Researcher: The target is a GOLD domain-containing protein from Ecdysozoa.

Target sequence: MIYAFIANPEIAPASLWNRKDIVEFKNTIKKEGSEGIIKVGHGETVTVRVPTHEEGTCLFWEFATDYYDIGFGVYFEWTIADSNQVSIHVSESDDEDEYDETNGEGIEGGAPAVPGNPAVGDVESGGPQRRIRDPNKPRQDEIIPVYRRDCHEEVYAGSHSYPGRGVYLLKFDNSYSLWRSKTLYYRVYYSK

Starting minibinder: MKKKKTKIKELTILQSPNGSILNIPESLGLSEEEKIEKFYKLFPEDRGKEILIFPAYRVEHER

Modelled complex:
């Protein structure tokens, strides 16, 4: 069975490496100014949105944290940004708009929008796209799944070749932390 | 020591055939030979390999 979303074989695999110059990296970021330093609060996820540059072909990133790990992943959103500038978005407890989280499920199964049994058969069998999403939201592809990274011990760096025009979503996920905020040091670059 | 330099900063990316990547800000003032040696110190397994060296550009922040 063939699905159109599988046809994104044009999305190259990303590269992710680490290296040991973490102290020098942090000092360099500090000298560059506060732009590359973000405090990620406990229970928060910071999304760094990086539009593709019209003359670019590849995104590069580097990051590290003080003392504690943080979750990191990369998504690609197929939307045309108004500018080439990075924007920083903070969210709490996941994507507040993806589900009606006010729907605690203790109330009659909660979601009155659940139309009886979901679409049949293999609804729960695995694909993340099997959840009902707002069709007006731009499509996103997962480039690097979010996992906790020991970026307090080493600098993590990586790259990804543009699959097209859109916006990279660099997720710095601290949602699992009950009381630890994280100081994040990062840079993003592109090549032609 | 003046004010700040221009806000646009370039980097040099060094990349090995194994995929190791290092970004070096041009503000550090390193020569090409110093950049290459810095790369090899971080990735000693890449010594002797052809290192790709190319420019990269900072992405500006909205604020």
């Amino acid at each position: 069975m063939i699905y159109a979303f599988i046809a994104n074989p044009e999305i190259a695999p990303a590269s992710l490496w680490n290296r040991k110059d973490i102290v020098e990296f942090k000092n360099t970021i500090k000298k560059e100014g506060s732009e590359g330093i973000i405090k990620v609060g406990h229970g928060e996820t910071v999304t760094v949105r990086v539009p593709t540059h019209e003359e670019g072909t590849c995104l590069f990133w580097e990051f590290a944290t003080d003392y504690y790990d943080i979750g990191f992943g990369v998504y690609f959103e197929w939307t045309i940004a108004d500018s080439n500038q990075v924007s920083i978005h903070v969210s709490e407890s996941d994507d507040e708009d993806e589900y009606d989280e006010t729907n605690g499920e203790g109330i009659e199964g909660g979601a009155p929008a659940v139309p009886g049994n979901p679409a049949v058969g293999d609804v729960e069998s695995g694909g993340p796209q099997r959840r009902i999403r707002d069709p007006n939201k731009p499509r996103q592809d997962e480039i690097i799944p979010v996992y906790r990274r020991d970026c307090h011990e080493e600098v993590y760096a990586g790259s990804h070749s543009y699959p097209g025009r859109g916006v990279y979503l660099l997720k710095f996920d601290n949602s699992y932390s009950l009381w630890r905020s994280k100081t994040l040091y990062y840079r993003v670059y592109y090549s032609k | 020591m003046k004010k700040k330099k221009t806000k646009i900063k370039e980097l040099t990316i060094l990349q090995s055939p194994n995929g190791s990547i290092l970004n070096i800000p041009e503000s550090l003032g390193l020569s090409e030979e110093e950049k290459i040696e810095k790369f090899y110190k971080l990735f000693p397994e890449d010594r002797g390999k052809e290192i790709l060296i190319f420019p990269a550009y900072r992405v500006e922040h909205e604020r």

Modeller: All structures and effects on binding here are a prediction model's presumably reasonable guesses, and none is measured.

Researcher: What happens with the binder replacements G19A, I21Q and E60R?

Modeller: Predicted binding is greatly reduced against the parent, meaning the best design so far, and the mutant has no reliable placement. In the parent, Gly19 grazes target Trp17, Ile21 rests on target Trp17 and Phe60, and Glu60 hydrogen-bonds to target Val86, backbone to backbone. Polar glutamine may suit that aromatic patch poorly, though any of the three could be responsible.

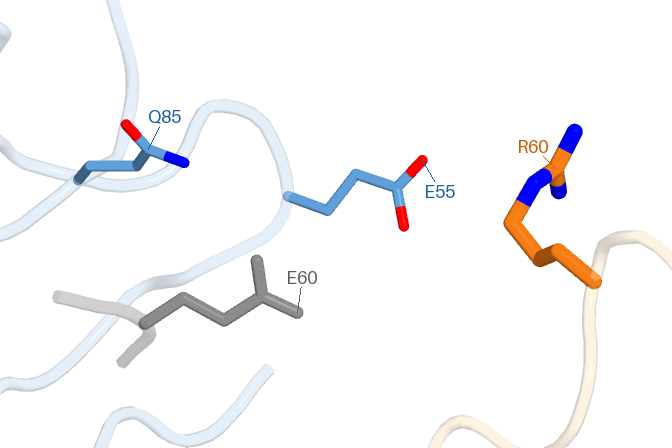
E60R near target Glu55 and Gln85, with the mutant laid onto the parent's pose, the old side chain gray, the new one orange and target residues blue. Throughout, dashed lines are the polar contacts of just the one model drawn; the text counts only contacts that most of the models share.

Researcher: What about S20D, R58V and E62H?

Modeller: Predicted binding is essentially unchanged, so the parent stays. Binder position 20 has no lasting contact either way. Val58 trades arginine's salt bridge to target Glu35 and contact with Tyr189 for packing against Arg187. Binder His62 keeps the backbone bond to target Val86 and adds Gln85. The salt bridge may be dispensable, or the new contacts may offset its loss.

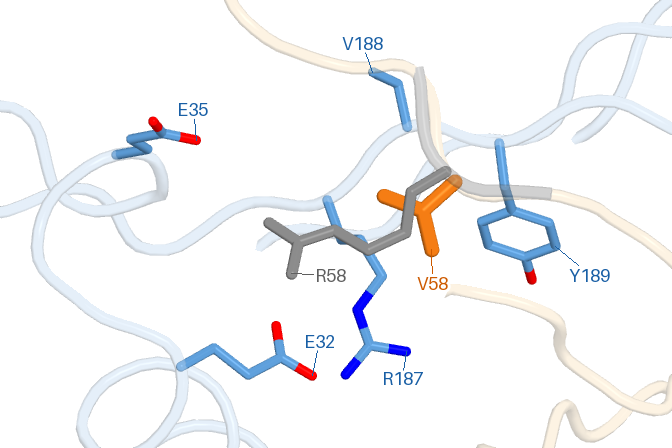
R58V with target Glu32, Glu35, Arg187 and Tyr189.

Researcher: And F54L with H61Y?

Modeller: The calculation disfavors the pair and finds no dependable pose. The parent's Phe54, on the third strand, lies against target Phe60 and Ser191. Its loop residue His61 sits among target Glu35, Val86, Ile88 and Tyr186, hydrogen-bonding to the last. Leucine may cover too little, or tyrosine may be too bulky.

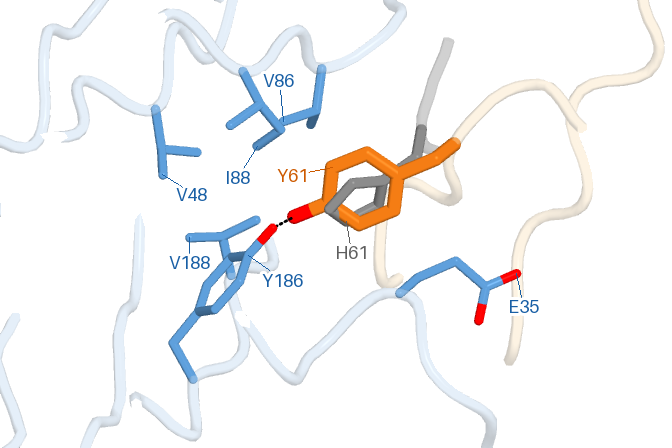
H61Y with target Glu35, Val86, Ile88 and Tyr186.

Researcher: How do N23F, F43Y and E60D fare?

Modeller: The modelled interaction gets stronger, and this mutant becomes the parent. On the binder's second strand, Asn23 only skims the target, whereas Phe23 settles against target Phe60, Glu62 and Tyr189. Tyr43 adds target Trp17 to its Arg19 contact, while Asp60 loses the backbone bond to target Val86. Binder Ser20 and Leu42 also gain contact with target Trp17 and Arg19, respectively. Extra aromatic packing is a plausible cause, though no replacement is isolated.

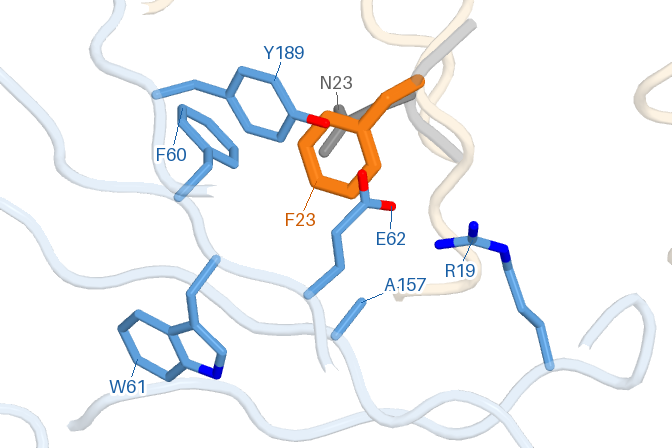
N23F with target Phe60, Glu62, Ala157 and Tyr189.

Researcher: Suppose that parent takes I13M, Y43R and F54L.

Modeller: Predicted binding drops sharply, leaving no trustworthy pose. Binder Ile13, on the first strand, and Phe54 both lean on target Phe60, so that patch is altered from two sides. Arginine at 43 could also bring a positive charge near target Arg19, where tyrosine packs in the parent. Their effects cannot be separated.

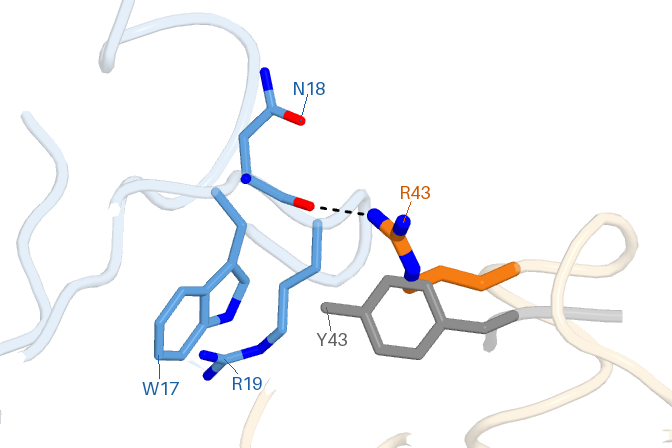
Y43R with target Trp17, Asn18 and Arg19.

Researcher: What do S27E, R58Q and V59Y do?

Modeller: The calculation favors them, and all three carry forward. Binder Val59 touches only target Val86 in the parent. Tyr59 reaches Val50, His53 and Val188 through Tyr190 as well, hydrogen-bonds to target Tyr162 and the Pro51 backbone, and pairs its own backbone with Val188. A large ring with a polar tip seems well matched to this pocket.

Binder Gln58 stays on target Tyr189, giving up a salt bridge, by now with Glu32, but also escaping like-charged Arg187. Glu27 lands near target Glu32, a possible cost. At target Trp17, binder Gly19 gains a backbone bond while Ser20 and Tyr43 lose contact.

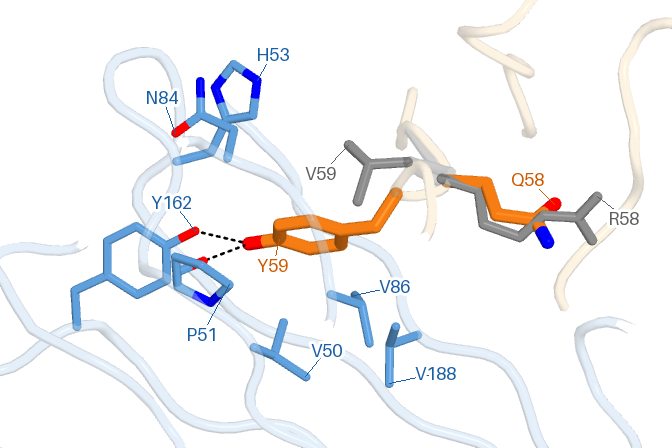
V59Y and R58Q with target Val50, Pro51, His53, Val86, Tyr162 and Val188.

Researcher: How about F23L, F54V and E62R?

Modeller: The modelled interaction gets weaker. Binder Leu23 no longer reaches target Phe60, Val54 has no persistent contact, and Gly19 loses its bond to target Trp17. Binder Arg62 gains a salt bridge to target Asp82 and a hydrogen bond to Ser83, but these apparently cannot make up for the lost packing.

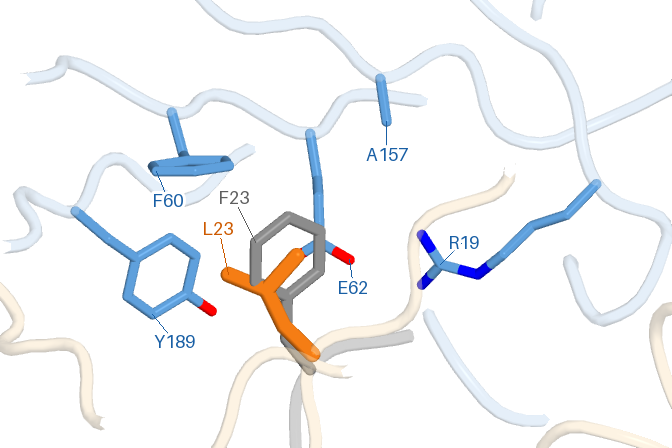
F23L with target Phe60, Glu62 and Tyr189.

Researcher: And two valines, I21V and Y57V?

Modeller: Predicted binding is reduced. Binder Val21 keeps target Trp17 but misses Phe60. Val57, on the third strand, retains its backbone pairing with target Tyr190 but loses Lys192. Elsewhere, the salt bridge from binder Lys38 to target Glu24 is among the losses, although binder His61 gains a bond to the target's Glu35 backbone. The shorter side chains probably cover too little surface.

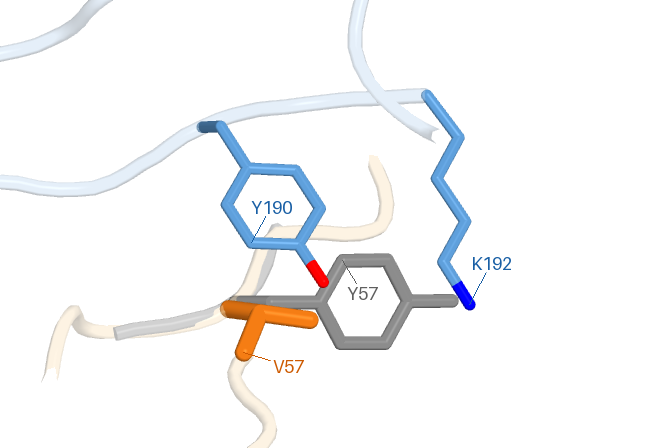
Y57V with target Tyr190 and Lys192.

Researcher: What comes of G19A, L42P and D60T?

Modeller: This mutant is strongly disfavored by the calculation, with no credible placement. In the parent, Gly19 bonds to target Trp17, Leu42 touches target Arg19 and Asp21, and Asp60 by now has the backbone bond to target Val86. Proline could disrupt the helix holding position 42, and alanine may not tolerate glycine's backbone geometry, but both ideas are inferences.

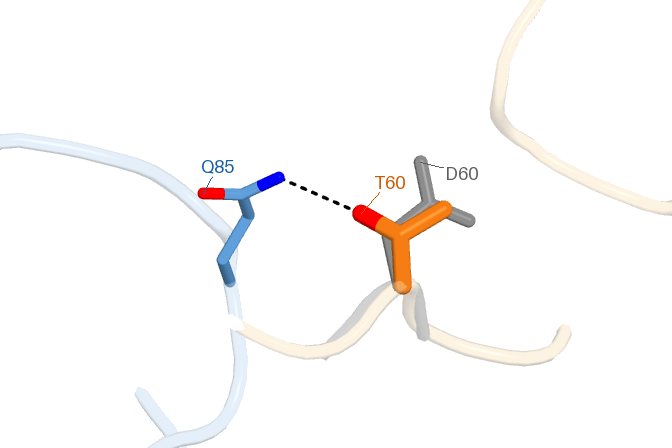
D60T beside target Gln85.

Researcher: What does L22I do alone?

Modeller: Predicted binding falls steeply. Binder Leu22, on the second strand, rests against target Arg19, whereas Ile22 holds no steady contact, and binder Gly19 loses its bond to target Trp17. Branching closer to the backbone may keep isoleucine from reaching the arginine, although the contacts hardly explain so large an effect.

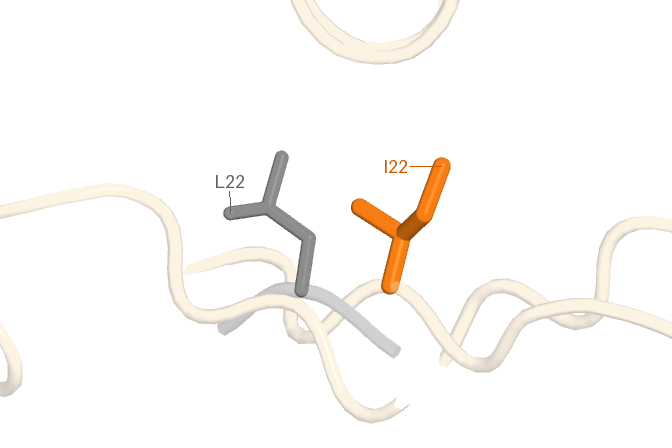
L22I, with the parent laid onto the mutant's pose and no target residue near enough to draw.

Researcher: What about F54E, Y57F and Y59V?

Modeller: The modelled interaction weakens, and the binder shifts position. Its Glu54 leaves target Phe60 and just brushes Ser191. Val59 loses tyrosine's hydrogen bonds, touching only target Asn84 and Tyr190. Binder Phe57 keeps its contacts and adds target His53, Glu55 and Gly56, while binder Asp60 and Glu62 pick up target Gln85. The losses at 54 and 59 likely outweigh these gains.

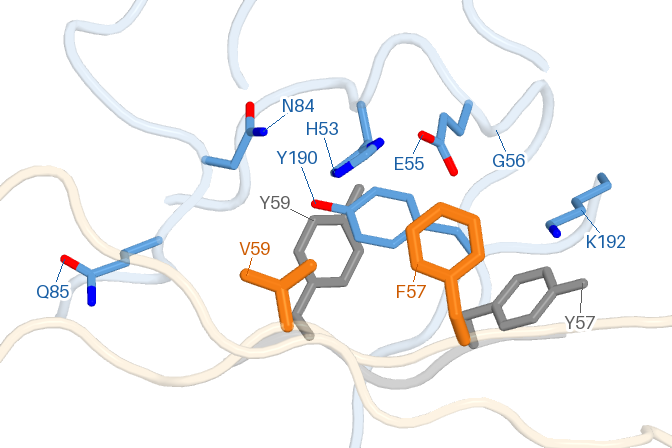
Y59V and Y57F with target His53, Glu55, Gly56, Asn84, Tyr190 and Lys192.

Researcher: And Q15Y, Y59I and H61F?

Modeller: The calculation disfavors them heavily. Binder Tyr15 packs against target Trp17, which glutamine only grazes. However, Ile59 keeps just target Val86, Tyr190 and the backbone bond to Val188, and Phe61 loses target Ile88 and the hydrogen bond to Tyr186. Purely hydrophobic side chains seem a poor match for sites that also offer polar partners.

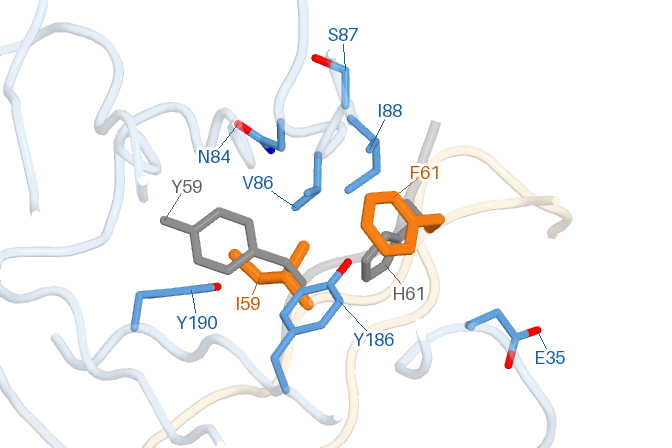
Y59I and H61F with target Glu35, Val86, Ile88, Tyr186 and Tyr190.

Researcher: What if D60E restores the original glutamate?

Modeller: Predicted binding is improved, making this the parent. Either binder residue forms the same backbone bond to target Val86, while neighboring Tyr59 gains a hydrogen bond to the target's His53 backbone. The longer side chain may let the loop settle better, but its own contacts do not explain the gain.

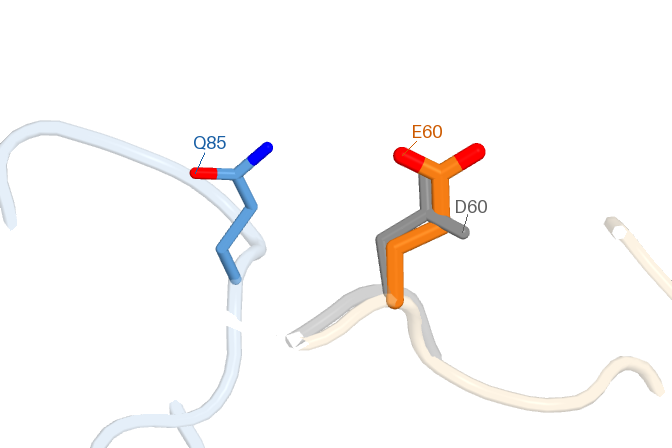
D60E beside target Gln85.

Researcher: How do L22E and Y43N turn out?

Modeller: The modelled interaction gets stronger, and both are kept. Binder Glu22 forms a salt bridge with target Arg19, where leucine only packs. Asn43 has no lasting contact, and binder Leu42 leaves that arginine, but Ile21 gains packing on target Trp17 and Arg19, and Gln15 on Trp17. Charge pairing is a likely contributor, though the smaller residue at 43 may also help.

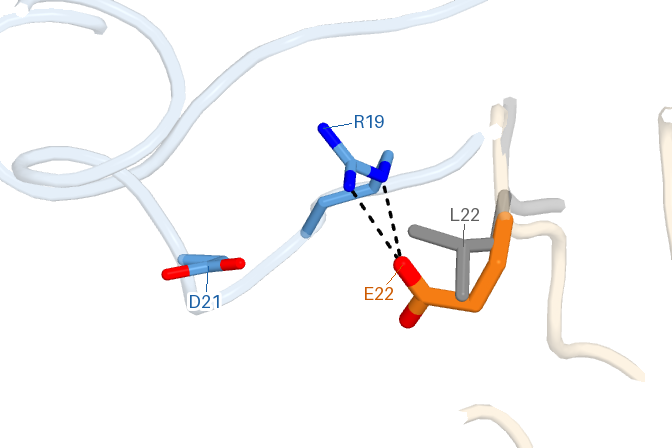
L22E with target Arg19 and Asp21.

Researcher: What about I8E, I21L and Y59V?

Modeller: Predicted binding is much reduced. Binder Glu8 gains hydrogen bonds to target His53 and Tyr190, which isoleucine cannot offer. But Leu21 leaves target Trp17 and Arg19, touching Phe60 and Gly158 instead, and binder Gln15 also loses Trp17. Val59 keeps some packing but none of tyrosine's side-chain hydrogen bonds. Two separate patches appear to loosen together.

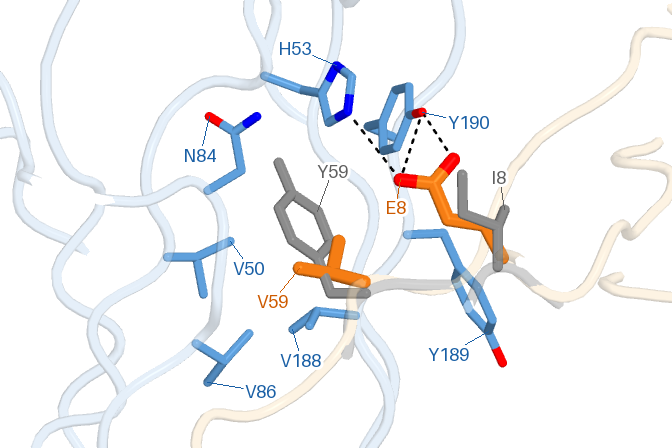
Y59V and I8E with target Val50, His53, Val86, Val188 and Tyr190.

Researcher: And E22A with E60P?

Modeller: The modelled interaction gets far weaker. Binder Ala22 loses the salt bridge to target Arg19, and its neighbors Ile21 and Phe23 leave that arginine too. Pro60, which has no backbone amide hydrogen, loses the bond to target Val86, and binder Tyr59 slips off target Pro51. Either replacement could account for the decline.

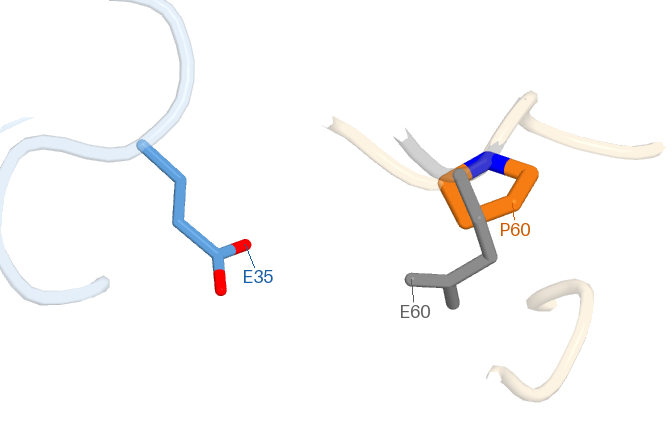
E60P with target Glu35.

Researcher: Which design comes out best overall?

Modeller: The parent formed by L22E and Y43N, which also carries N23F, S27E, R58Q and V59Y. Its predicted binding is greatly improved over the start, and its modelled interface is confident.

Final sequence: MKKKKTKIKELTILQSPNGSIEFIPEELGLSEEEKIEKFYKLNPEDRGKEILIFPAYQYEHER

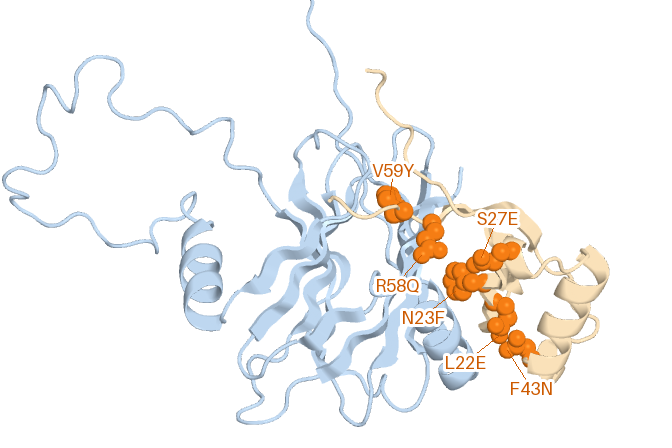
The final complex, with the target pale blue, the binder pale orange and side chains that differ from the start as orange spheres.

Researcher: What does this target want from a binder?

Modeller: The predictions favor hydrophobic cover around target Phe60 and Tyr189, supplied by binder Leu11, Ile13, Ile21, Phe23 and Phe54, with Ile21 also reaching target Trp17. They favor binder Glu22 opposite target Arg19, and an aromatic residue at 57 against target Tyr190 and Lys192. In the binder's terminal loop, they favor Tyr59 for packing and hydrogen bonding near target Pro51 and Tyr162, glutamate over aspartate at 60, and His61 bonded to target Tyr186. Backbone bonds to target Val86, Val188 and Tyr190 hold this stretch in place.

The calculation disfavors isoleucine at binder position 22, and mutants that lose the rings at 23, 54, 57 or 59, replace Gly19, Ile21 or His61, or put proline at 42 or 60. Most of these replacements come in groups, so their individual costs remain uncertain.